# Substitutions in a minibinder against an Actinosynnema carrier domain-containing protein

The target was a carrier domain-containing protein from Actinosynnema.

Target sequence: MTIQKITEDAAAERVALVWERALKVSPVAHDADFLSLGGNSLLLLSIITEVEDVFDVELDVDEVVEDLTVAGMARVVARTAG

Starting binder sequence: MEEEEEEYEAEFLLALIEELEVYNQYIDTIFKAMLASIEEKAEEGDEEGKELYSILMQIWRRYFIVFIRIMRILRRKIKRLKQ

Here is the predicted structure of the unmutated complex.
């Protein structure tokens, strides 16, 4: 329960590091649009796979694509982990 | 015997993944080029350009879902064959 409560904010920090590594930019603002940062479908697949590994979850891709930001992905992580 | 068929199927699926990754790169490149051209005109006050940009973004995001779902299915099938 405690881990799930802090996962959205703490998840966002961890997700941002994954994005930074994959996109080769730093820092990544939590509200920055994935495509504006130079993202593409292969990079998104790579990011989702690594985030799923880090948090031991399986993300709903439809939900992830609804808000392609670090904050958006972290919200999906927190919802899925709960 | 089934080992030989599974090895053949796995090689086919790996080749299919390679083909999809190649087509995917072309699709992403085309969308990026179209969006970049339209974005420049949309910032200059072209309202039709803004609408086109939004529609193309929606289509491209939908393509992400399709591509990722296909890749997940193919990667899972390969993993099962290699067990």

Every structure and effect on binding described here was predicted by computation, and none was measured.

## Round 1: R72L

The binder substitution R72L was predicted to be deleterious and was not kept. On the binder's second helix, the arginine had formed a salt bridge with target E52 and a hydrogen bond to the backbone of target L59. Leucine can make neither, and its new packing against target L45 apparently did not compensate.

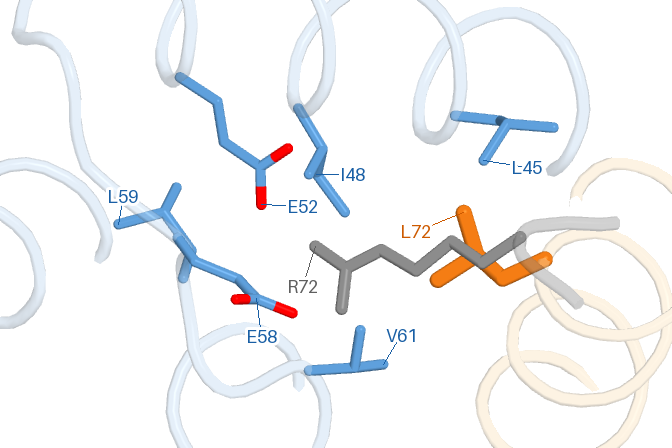
Binder R72L near target L45, E52 and L59, with the old side chain in gray, the new one in orange and target residues in blue. Each close-up shows one of several predicted models, with close polar atoms joined by dashes; a bond that most other predictions lack is treated as absent in the text.

## Round 2: L13V, R72L and R80M

Together, L13V, R72L and R80M caused a large predicted loss, so the starting design remained in place. Binder positions 13 and 80 had no lasting target contact before or after. L72 lay against target L45, I48 and V61, and binder R76 took over the salt bridge to E52, but binder D28 and I65 lost some packing. Removing R72 probably contributed, although the effects of the three substitutions could not be separated.

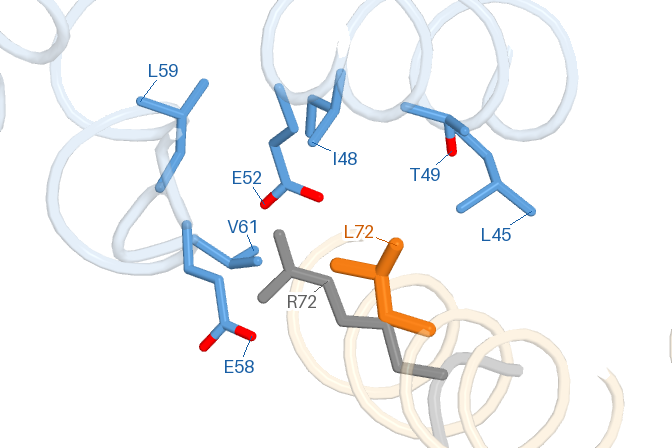
Binder R72L among target L45, I48, E52, L59 and V61.

## Round 3: Y63F

With Y63F, predicted affinity increased, and this variant became the best design so far. The tyrosine, on the second helix, had only grazed target S41, and the phenylalanine made no persistent contact. Removing a hydroxyl group may have eased the partial burial of the ring, but the contacts did not explain the gain.

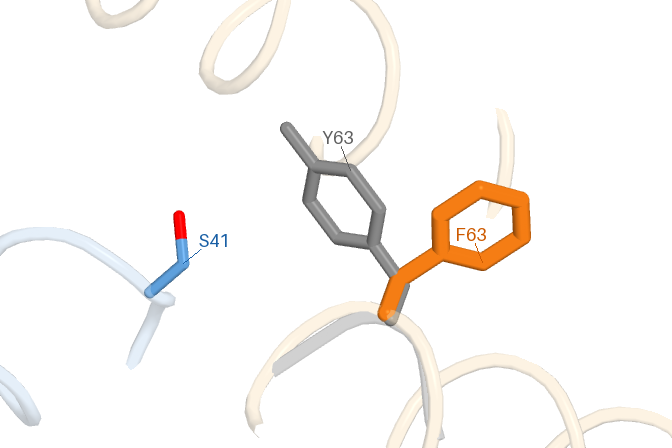
Binder Y63F beside target S41.

## Round 4: I68V

I68V weakened the modelled interaction and was discarded. From the second helix, isoleucine had rested on a hydrophobic patch formed by target L44, L45 and V61. Valine, one carbon smaller, no longer reached L44. Although binder F64 gained contact with target F34, the patch seemed to need the larger side chain.

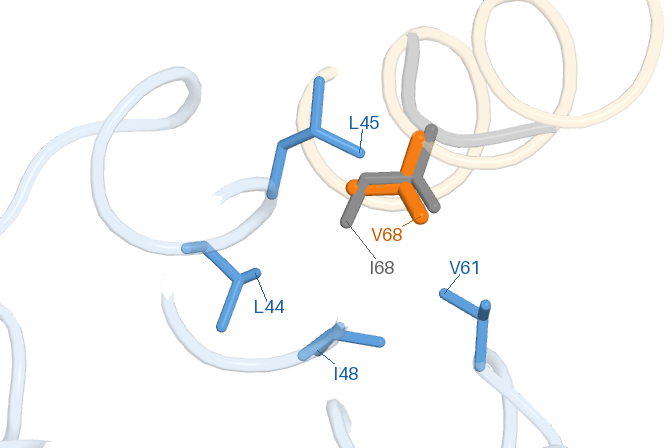
Binder I68V with target L44, L45, I48 and V61.

## Round 5: K79R

K79R was predicted to be neutral and was not adopted. Near the end of the second helix, neither residue engaged the target consistently, and the exchange preserved the positive charge.

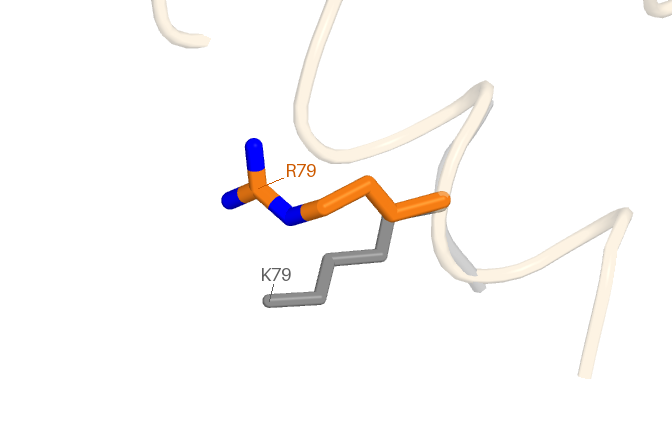
Binder K79R, with no target residue close enough to be drawn.

## Round 6: I27T

Predicted affinity decreased with I27T, and isoleucine was retained. Neither side chain at this first-helix position made sustained contact with the target, but the neighbouring binder residue D28 lost its packing against target N40. The effect may have been indirect, with the smaller, more polar threonine giving less support to the helix that presents D28.

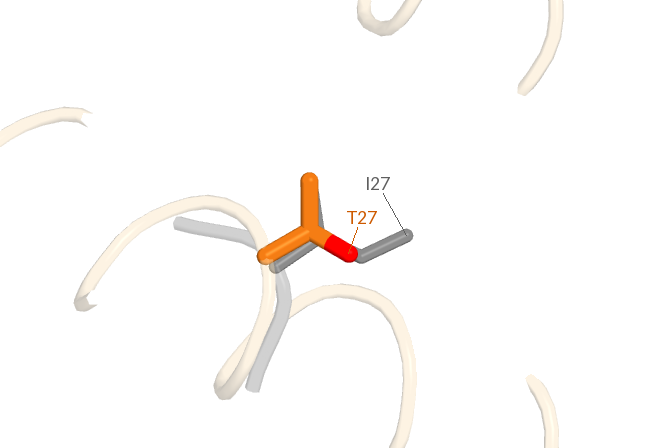
Binder I27T, with no target residue near enough to be shown.

## Round 7: K32Y, I65N and R69Q

The combination of K32Y, I65N and R69Q left predicted affinity essentially unchanged and was not carried forward. On the first helix, lysine had only brushed the target's G38–N40 loop, whereas Y32 hydrogen-bonded to the backbone of target L35 and G39. On the second, N65 preserved the isoleucine's packing against target V61, D62 and V65 and added a hydrogen bond to D62. Uncharged Q69 gave up the arginine's salt bridge to D62 and scarcely reached V61. These gains and losses may have cancelled.

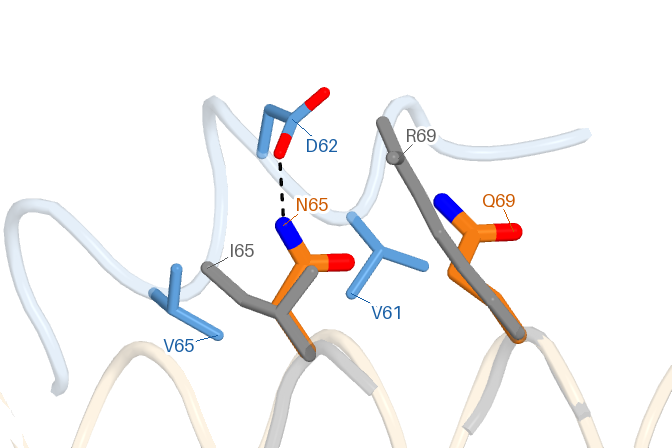
Binder I65N and R69Q with target V61, D62 and V65.

## Round 8: R72V

A large predicted loss followed R72V, which was dropped. The short, nonpolar valine contacted only target V61, forfeiting the arginine's bonds to E52 and the L59 backbone. Binder R76 again paired with E52, evidently without making up the difference. Binder D28, M57 and R61 also lost packing, suggesting that R72 helped to position the wider interface.

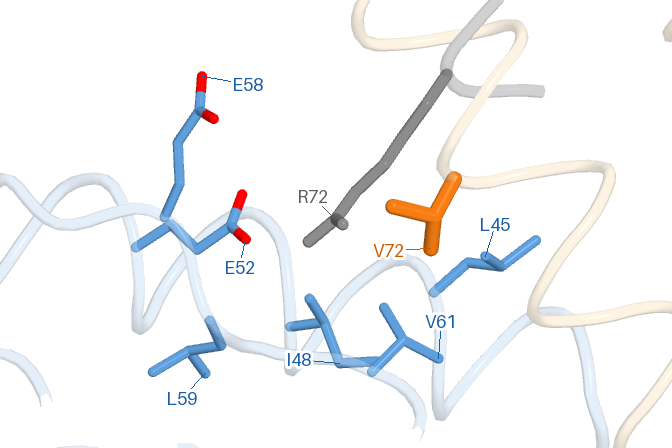
Binder R72V near target E52, L59 and V61.

## Round 9: R72L

Introduced into the design carrying Y63F, R72L was predicted to be strongly deleterious and was again rejected. Leucine packed against target L45, I48 and V61 in place of the bonds to E52 and L59. Binder R76 bridged to E52, while binder D28, R61 and I65 lost contacts. Every replacement at position 72 had thus traded polar bonds for hydrophobic packing at a predicted cost, which pointed to a need for arginine's reach and charge.

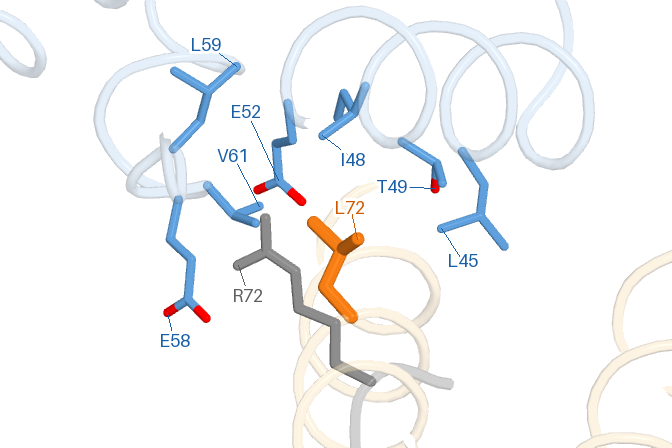
Binder R72L with target L45, I48, E52, L59 and V61.

## Round 10: D28F

The modelled interaction became much weaker with D28F, so aspartate stayed. This first-helix residue had packed against target N40 and hydrogen-bonded to both the side chain and the backbone of target S41. Phenylalanine lay against target L35, G39 and N40 but could form neither bond, and binder R61 and F67 lost packing elsewhere. S41 lies at the start of a target helix, where exposed backbone NH groups would be expected to favor a carboxylate over an aromatic ring.

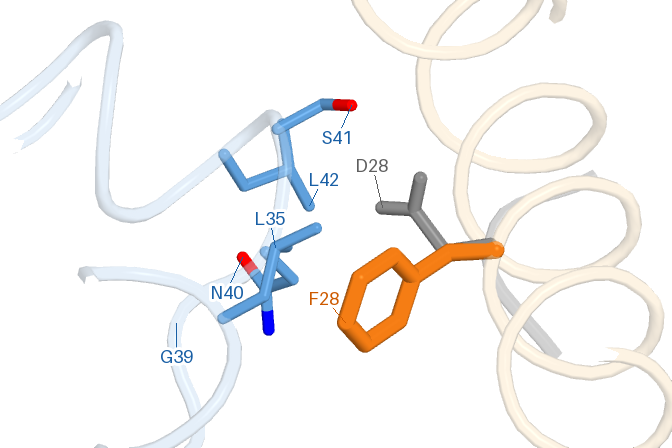
Binder D28F beside target L35, G39, N40 and S41.

## Round 11: R61Q

R61Q made no appreciable difference to predicted affinity and was not retained. In the best design so far, this second-helix arginine had formed a salt bridge with target D33 and packed against target V65. Glutamine kept only the packing, suggesting that the salt bridge contributed little.

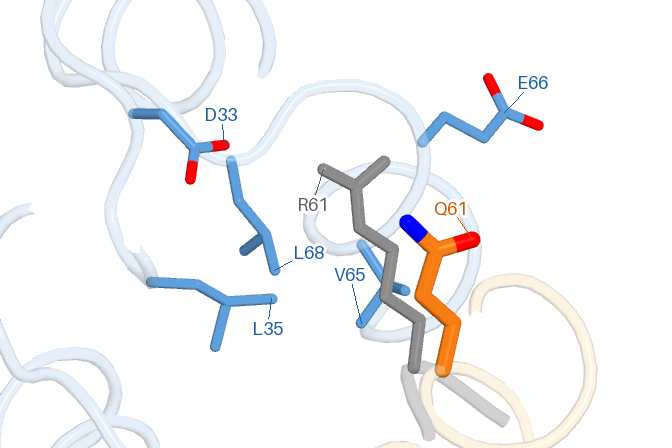
Binder R61Q near target D33, V65 and L68.

## Round 12: R61K

R61K produced a predicted gain and joined Y63F in the best design so far. Like glutamine, lysine lacked the salt bridge to target D33, but it packed against target L68 as well as V65. Its flexible hydrocarbon stem may have fitted this nonpolar surface better than either arginine or glutamine.

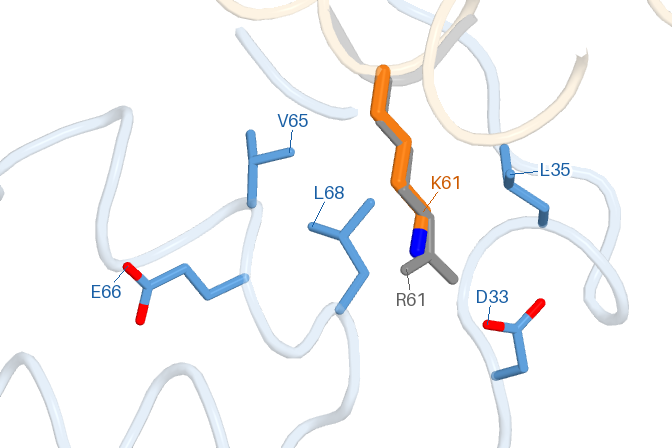
Binder R61K near target D33, V65 and L68.

## Round 13: N24A, R69K and K79R

N24A, R69K and K79R were jointly predicted to be beneficial, and all three were carried forward. K69 formed a salt bridge with target D62, which the arginine had by then only skimmed. On the first helix, N24 had been in marginal contact with target S41, and A24 lightly touched S41 and L42. Position 79 stayed clear of the target, while binder F63 gained packing against S41. The salt bridge and alanine's preference for helices were both plausible contributors, but neither was tested alone. K79R by itself had been predicted to be neutral in an earlier design.

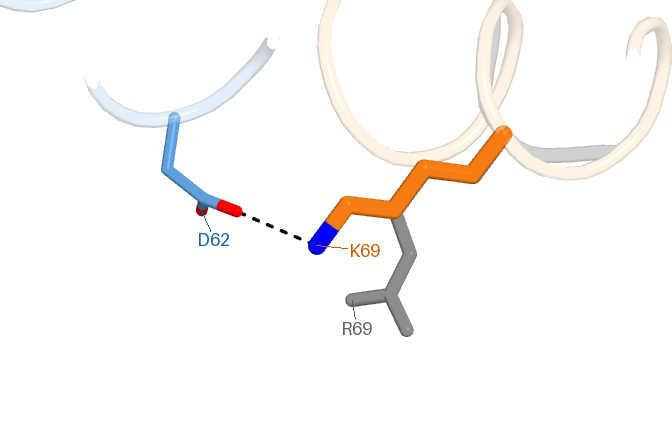
Binder R69K beside target D62.

## Round 14: D28N

D28N led to a predicted loss and was set aside. Asparagine kept the packing against target N40 and the hydrogen bond to the S41 side chain, but lost the aspartate's packing on S41 and its bond to that residue's backbone. New packing by binder A24, W60 and F64 did not appear to offset this. Both asparagine and phenylalanine lacked the charge and the backbone bond, which suggested that the carboxylate itself mattered.

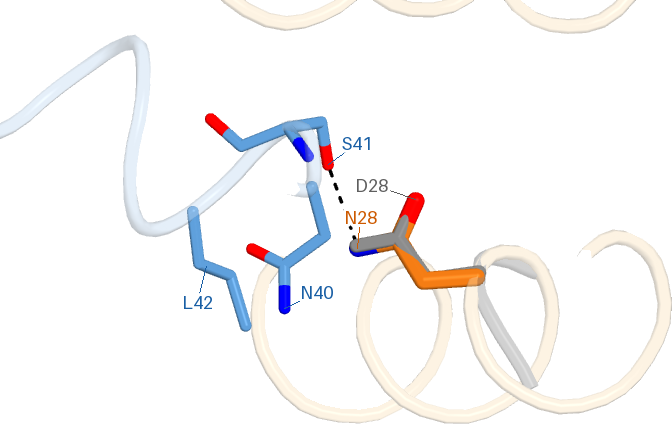
Binder D28N with target N40, S41 and L42.

## Round 15: Q25R

The modelled interaction was about as strong with Q25R as without it, and glutamine was kept. On the first helix, arginine turned a glancing contact with target L42 into packing, and binder A24 also settled against L42. Extra contact with this leucine apparently offered little.

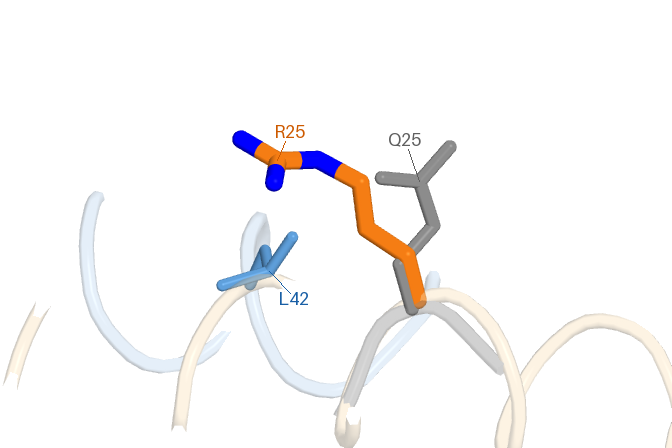
Binder Q25R beside target L42.

## Round 16: R80M

For R80M the prediction was neutral, and the best design so far stood. Neither side chain, near the binder's C-terminus, maintained contact with the target. This result also made R80M a less likely cause of the large predicted loss in round 2, although the surrounding sequence differed.

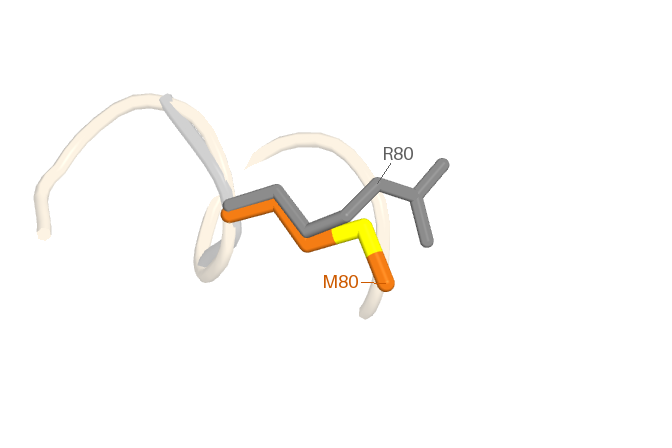
Binder R80M, with no target residue close enough to be drawn.

## The final design and the target's preferences

The best design overall came from round 13 and carried N24A, R61K, Y63F, R69K and K79R. Its predicted binding was far stronger than that of the starting design, and its interface was modelled with confidence.

Final binder sequence: MEEEEEEYEAEFLLALIEELEVYAQYIDTIFKAMLASIEEKAEEGDEEGKELYSILMQIWKRFFIVFIKIMRILRRKIRRLKQ

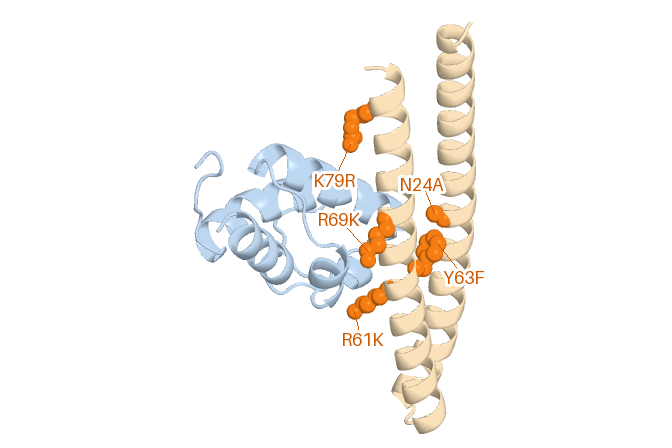
The whole final complex, with the target in pale blue, the binder in pale orange and the side chains that differ from the start as orange spheres.

The predictions favored a hydrophobic second-helix face held between two polar anchors. One anchor was aspartate at binder position 28, bonded to the side chain and backbone of target S41. The other was arginine at 72, which in the final design paired with target E52 and E58 and bonded to the L59 backbone. Between them, isoleucine was preferred to valine at 68 for covering target L44, L45 and V61. Binder M57, W60, F64, F67 and M71 spread over a surface including target L35, L42, L44, L45 and L68, flanked by binder E21 on L42 and R75 on L45, although none of these binder residues was varied.

Around this core, the predictions favored lysine at 61, against target V65 and L68, and phenylalanine over tyrosine at 63. Lysine at 69, facing target D62, and alanine at 24 were supported only as part of a combination, while positions 25, 79 and 80 tolerated the changes tried. The changes to avoid, on these predictions, were exchanging either anchor for a hydrophobic residue, removing the charge at 28, shortening I68, and replacing I27 with threonine, even though that position made no sustained contact with the target.